# Substitutions in a minibinder against a YgjP-like metallopeptidase domain

A glutamate flanked by histidines, in the HExxH motif typical of zinc peptidases, marks the binding site on this YgjP-like metallopeptidase domain-containing protein from *Methanothermobacter*.

Target: MDRFMAGDLEVRCEVIYRRVKNPRIELRFDSLRLILPADFTGDPMEVLSSRSDWIQRKIHEFHEMLERASDMELEYRRDKELRSLVSGFLDHYSDVLGVEYGRVRFRRMRSRWGSCSSRGNLSFNTLLSHLPDRMVEYVVLHELAHLREMNHSPRFWGILESEMPDCTERRRMLRYYWARLYMEGLVD

Starting minibinder, 65 residues: MLSEDEEEEELDELLEELLEELEDYDEEDEHYVVTIKNANGEPVKFAVIGFPVYRIDLNDDDEDR

Every structure and binding effect described here is computed, not measured. Each round alters the binder and is compared with the reference, the best design up to that point.

## Round 1: L18N/A47G

This pair is expected to enhance affinity and becomes the reference. Binder loop residue Leu18 has no stable contact, whereas Asn18 makes backbone hydrogen bonds with target Arg24 and Arg33. In the binder's second strand, Gly47 keeps the backbone pairing with target Cys116 but loses alanine's contact with His146. Either substitution could carry the gain.

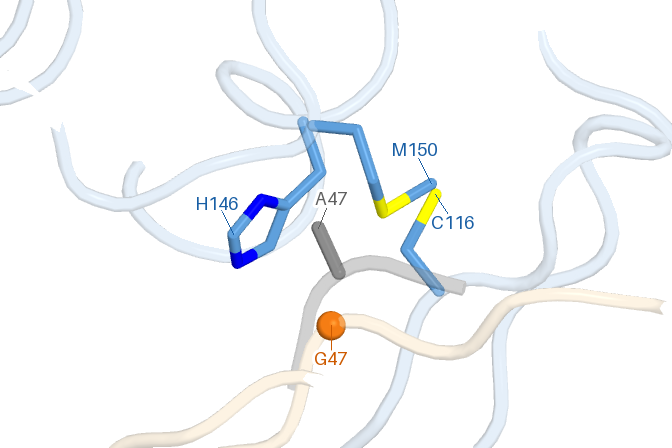
A47G beside target Cys116, His146 and Met150, with the old side chain gray, the new one orange and target residues blue. These views use one predicted model apiece and draw its polar contacts as dashes; some don't hold up in repeat predictions, and the text doesn't count them.

## Round 2: L19D/V44D

The calculation strongly disfavors these substitutions. Binder loop residue Leu19 rests against target Ile16, Arg18 and Ile35, while Asp19 forms a salt bridge with Arg112 instead. Binder strand residue 44 gains hydrogen bonds to target Ser118, but the pose shifts. The new polar contacts may not repay the lost nonpolar packing.

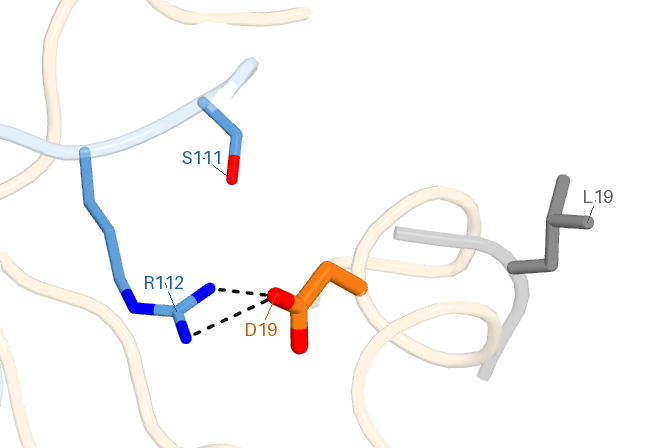
L19D near target Ser111 and Arg112, with the old binder laid onto the new pose.

## Round 3: V48G/I56T

These changes are expected to hurt. Binder Gly48 gives up valine's contact with target Arg112 for a backbone hydrogen bond to His146. In the binder's third strand, Thr56 still pairs with the backbone of target Ile25 but no longer nestles against it. Both substitutions remove hydrophobic surface, a plausible cost.

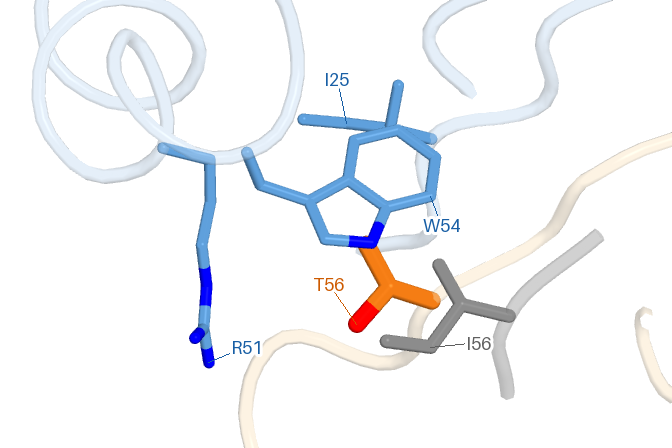
I56T with target Ile25, Arg51 and Trp54.

## Round 4: L15D/D24H

Affinity is expected to fall. Binder helix residue Leu15 lies along target Arg112, which Asp15 only grazes despite its complementary charge. Binder loop residue Asp24 hydrogen-bonds to target His152, while His24 finds no lasting partner.

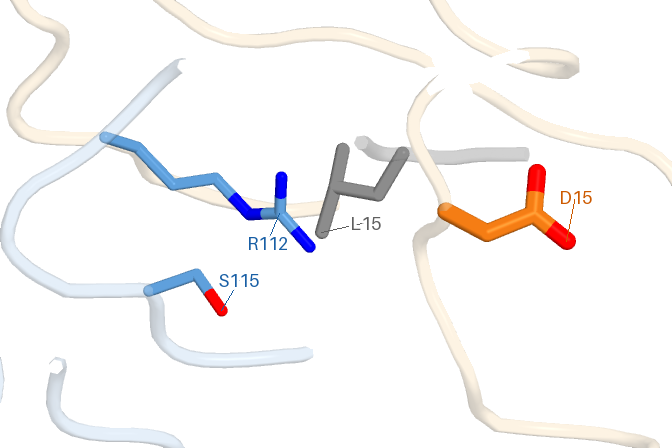
L15D with target Arg112 and Ser115.

## Round 5: G47R/L58E

This combination is expected to reduce affinity sharply. Binder Arg47 reaches target His146 and Met150, and binder loop residue Glu58 trades leucine's contact with target Ile25 for contact with Val47 and a salt bridge to Arg51. The added contacts do not explain the loss, though placing charges against largely nonpolar neighbors may be costly.

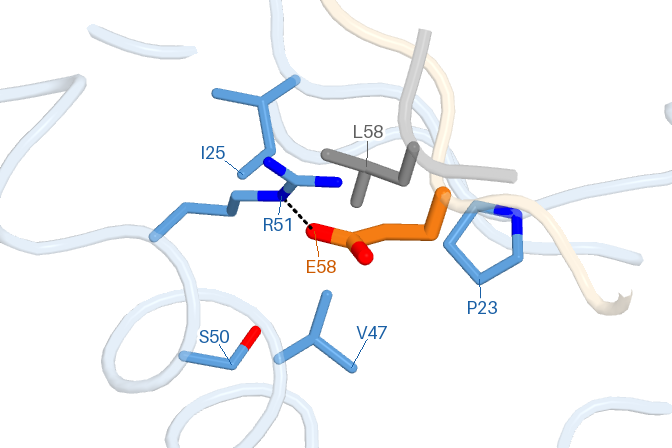
L58E among target Pro23, Ile25, Val47, Ser50 and Arg51.

## Round 6: H31L/L58P

The calculation favors this pair, which joins L18N/A47G in the reference. In the binder's first strand, Leu31 keeps histidine's contacts with target His142, His152 and Trp157 but leaves Arg171. Binder Pro58, lacking an amide hydrogen, loses the backbone bond to target Pro23, yet fits against Pro23, Arg24, Ile25 and Val47 and makes a backbone hydrogen bond with Arg51.

Binder Glu28 and Asp29 also gain salt bridges to target Arg172 and Arg175, respectively. The individual contributions cannot be separated.

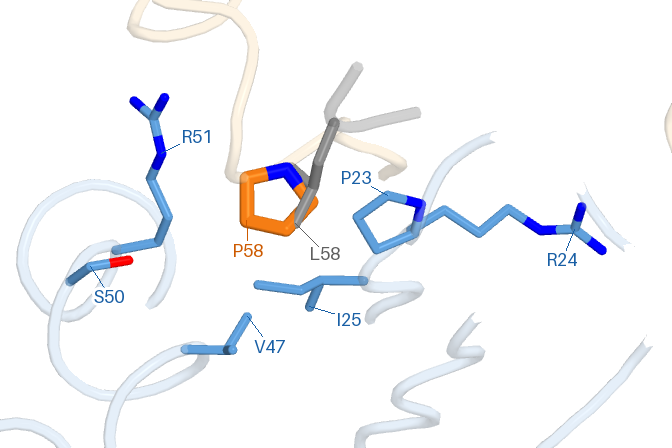
L58P among target Pro23, Arg24, Ile25, Val47, Ser50 and Arg51.

## Round 7: D24E/N40D

These conservative substitutions are expected to hurt. Binder Glu24 loses aspartate's contacts with target Asn151 and His152, while loop position 40 stays unengaged either way. Since histidine also loses hold at position 24, aspartate's particular geometry probably matters.

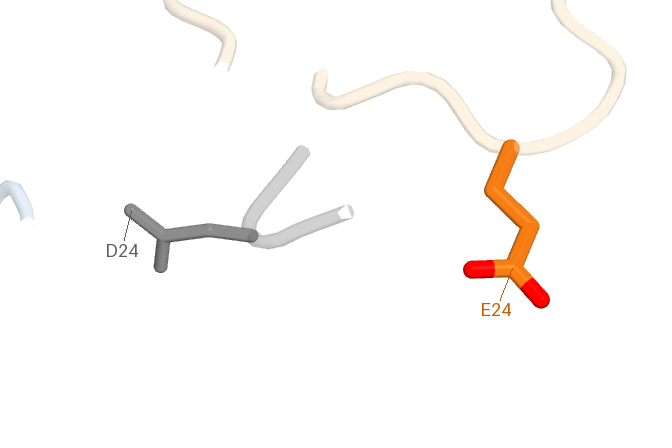
D24E, with the old binder laid onto the new pose and no target residue close enough to draw.

## Round 8: D29E/I49T

The pair is disfavored by the calculation. Binder loop residue Glu29 keeps the salt bridge to target Arg171 but loses that to Arg175. Binder strand residue Ile49 sits among target Trp113, Val139, His142 and Glu143. Thr49 hydrogen-bonds to the last two but no longer reaches Val139, suggesting that filling this pocket matters more than polar bonding.

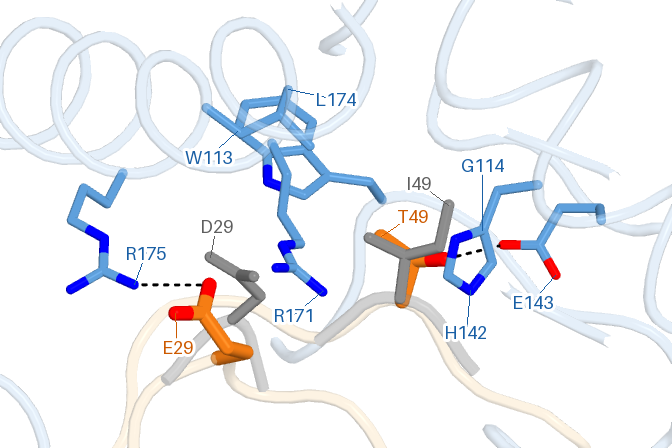
I49T and D29E with target Trp113, Gly114, His142, Glu143, Arg171, Leu174 and Arg175.

## Round 9: L19W/V44T

These substitutions are expected to reduce affinity. Binder Trp19 leaves leucine's patch at target Ile16, Arg18 and Ile35 and leans on Arg24. Binder Thr44 adds a hydrogen bond to target Arg119. Hydrophobic character alone seems insufficient at position 19.

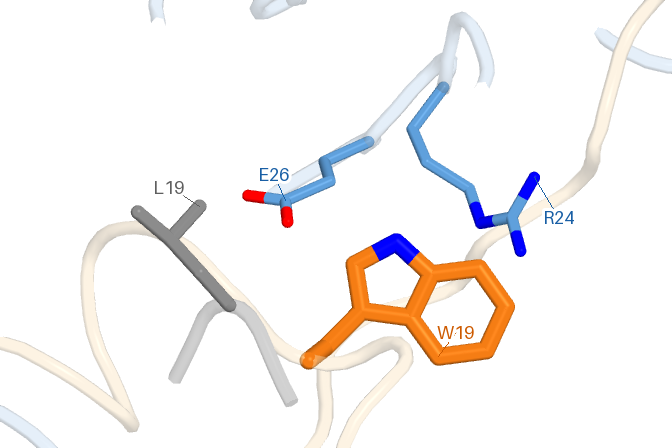
L19W near target Arg24 and Glu26, with the old binder laid onto the new pose.

## Round 10: E4D/E16M

Both changes lie in the binder helix, and together they are expected to hurt. Asp4 moves its salt bridge from target Arg103 to Arg119. Binder Met16 still touches target Arg110 and Ser111 but lacks glutamate's hydrogen bonds to them and its salt bridge to Arg112, bonds that a thioether poorly replaces.

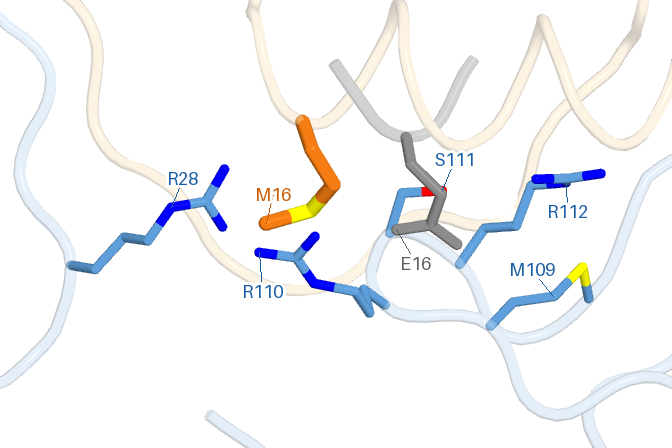
E16M with target Arg28, Met109, Arg110, Ser111 and Arg112.

## Round 11: E16D/Y54R

The calculation disfavors this design. Binder Asp16 preserves glutamate's polar bonds but loses contact with target Met109. In the binder's third strand, Tyr54 lies against target Trp54, Lys58, Glu61 and Phe62. Arg54 keeps much of that packing and gains a salt bridge to Glu61, but repulsion from nearby Lys58 may offset it.

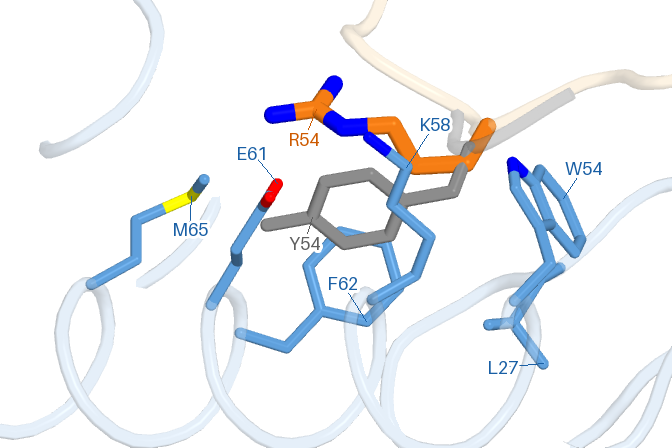
Y54R with target Leu27, Trp54, Lys58, Glu61, Phe62 and Met65.

## Round 12: L19H/D57P

Weaker binding is expected. Binder His19 holds no stable contact, while loop residue Pro57 settles against target Arg51 and Trp54, improving on aspartate's glancing contacts. Every replacement of Leu19 abandons the target's Ile16/Ile35 patch, a likely shared cost.

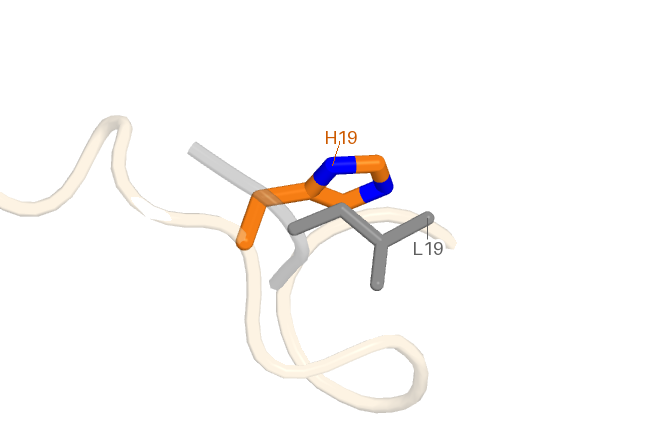
L19H, with the old binder laid onto the new pose and no target residue close enough to draw.

## Round 13: N18W/F51A

This pair is expected to hurt considerably. Binder Trp18 loses the backbone bonds to target Arg24 and Arg33. Binder loop residue Phe51 fills a pocket formed by target Arg110 through Trp113, Leu127, Trp178 and Val187. Ala51 touches only Ser111 and Trp178, probably leaving much of it empty.

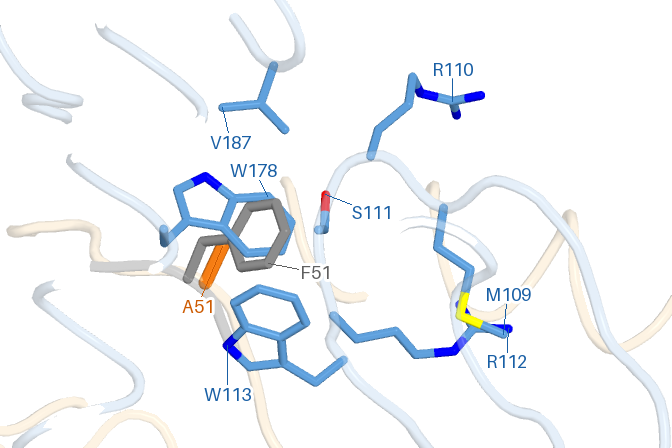
F51A with target Met109, Arg110, Ser111, Arg112, Trp113, Trp178 and Val187.

## Round 14: E20D/P58L

Affinity is expected to decline. Binder loop residue Asp20 gains salt bridges to target Arg18 and Arg33 but approaches the like-charged Glu26. Binder Leu58 restores the backbone bond to target Pro23 while losing contact with Arg24 and Val47. The salt bridges gained by binder Glu28 and Asp29 in round 6 disappear.

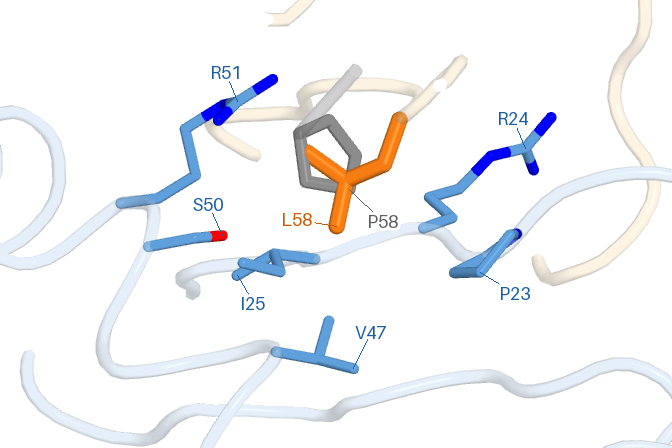
P58L among target Pro23, Arg24, Ile25, Val47, Ser50 and Arg51.

## Round 15: N38D/P58L

The calculation disfavors this combination, although binder strand residue Asp38 turns a marginal contact with target Arg119 into a salt bridge. Binder Leu58 reaches target Val47 this time, but the same Glu28 and Asp29 bridges vanish. Both reversions point toward proline at position 58, though neither tests it alone.

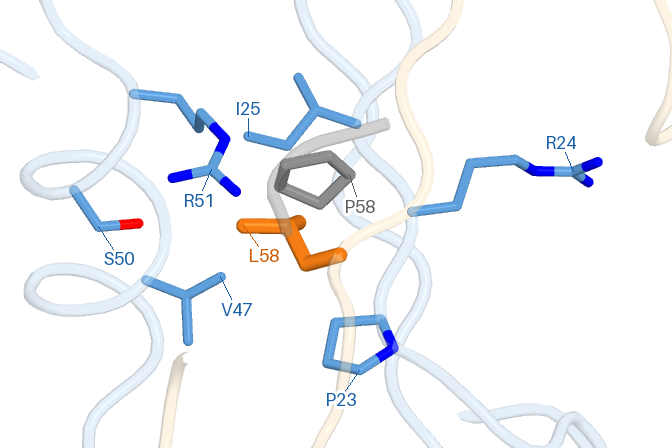
P58L with target Pro23, Arg24, Ile25, Val47, Ser50 and Arg51.

## Round 16: F51N/Y54L

A large drop in affinity is expected. Binder Asn51 hydrogen-bonds to the backbone of target Arg110 but, like alanine, loses most of phenylalanine's pocket contacts. Binder Leu54 loses its backbone pairing with target Leu27 and all of tyrosine's packing, touching Glu26 instead. Removing both aromatic rings probably weakens neighboring anchors at once.

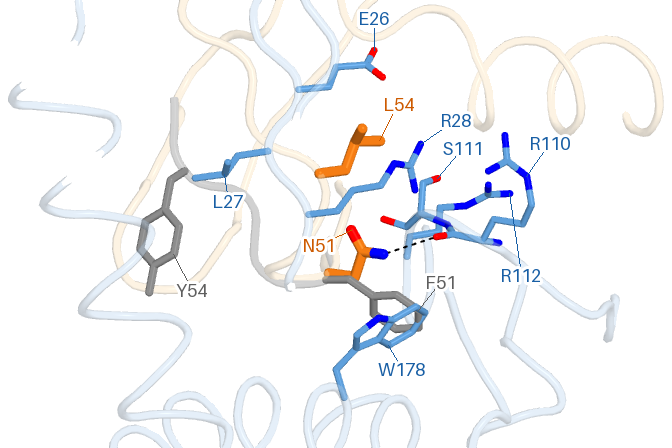
F51N and Y54L with target Glu26, Leu27, Arg28, Arg110, Ser111, Arg112 and Trp178.

## Round 17: F46L/R55N

The calculation strongly disfavors these strand substitutions. In the reference, binder Phe46 rests on target Ser117, and binder Arg55 forms a salt bridge with target Glu26 despite the nearby Arg24. The variant cannot be placed reliably on the target, so its contacts offer no explanation.

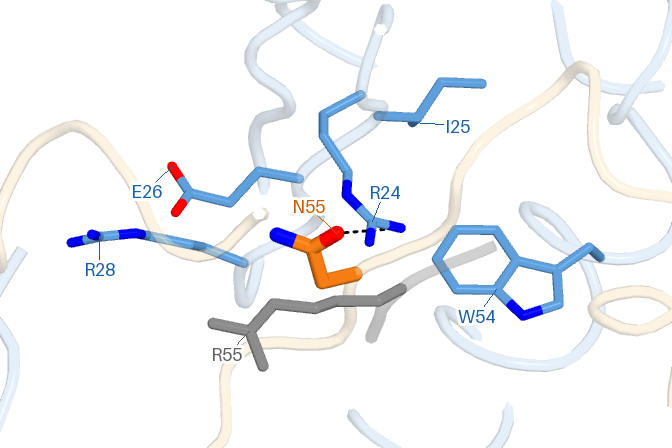
R55N with target Arg24, Ile25, Glu26, Arg28 and Trp54.

## The final design

The best design is the round 6 reference, L18N/H31L/A47G/L58P. It is strongly favored over the starting design by the calculation, and its interface is predicted with confidence.

Final sequence: MLSEDEEEEELDELLEENLEELEDYDEEDELYVVTIKNANGEPVKFGVIGFPVYRIDPNDDDEDR

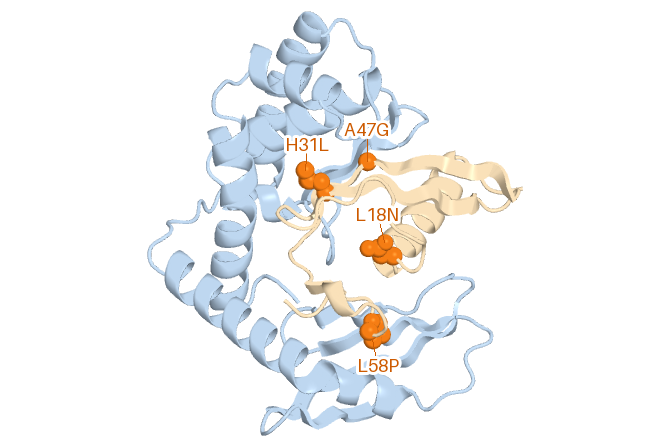
The final complex, with the target pale blue, the binder pale orange and side chains that differ from the start as orange spheres.

## What this target wants

The predictions favor binder strands that pair with the target's backbone along Trp113 to Ser118 and Ile25 to Leu27, supported by well-fitted hydrophobic side chains. On the binder, these are aromatic Phe51 and Tyr54 and aliphatic Leu19, Ile49 and Ile56. The favored design also has Asn18, nonpolar Leu31, small Gly47 and compact Pro58, and keeps Phe46 and Arg55. Because substitutions come in pairs, each preference is an inference.

Around this core, the predictions favor acidic binder residues facing the target's arginines, notably Glu16 at Arg112 and Asp29 at Arg171 and Arg175, along with Asp24 at target His152. They argue against shrinking the hydrophobic anchors, trading their packing for extra polar bonds, placing a positive charge beside target Lys58, or assuming that aspartate and glutamate are interchangeable.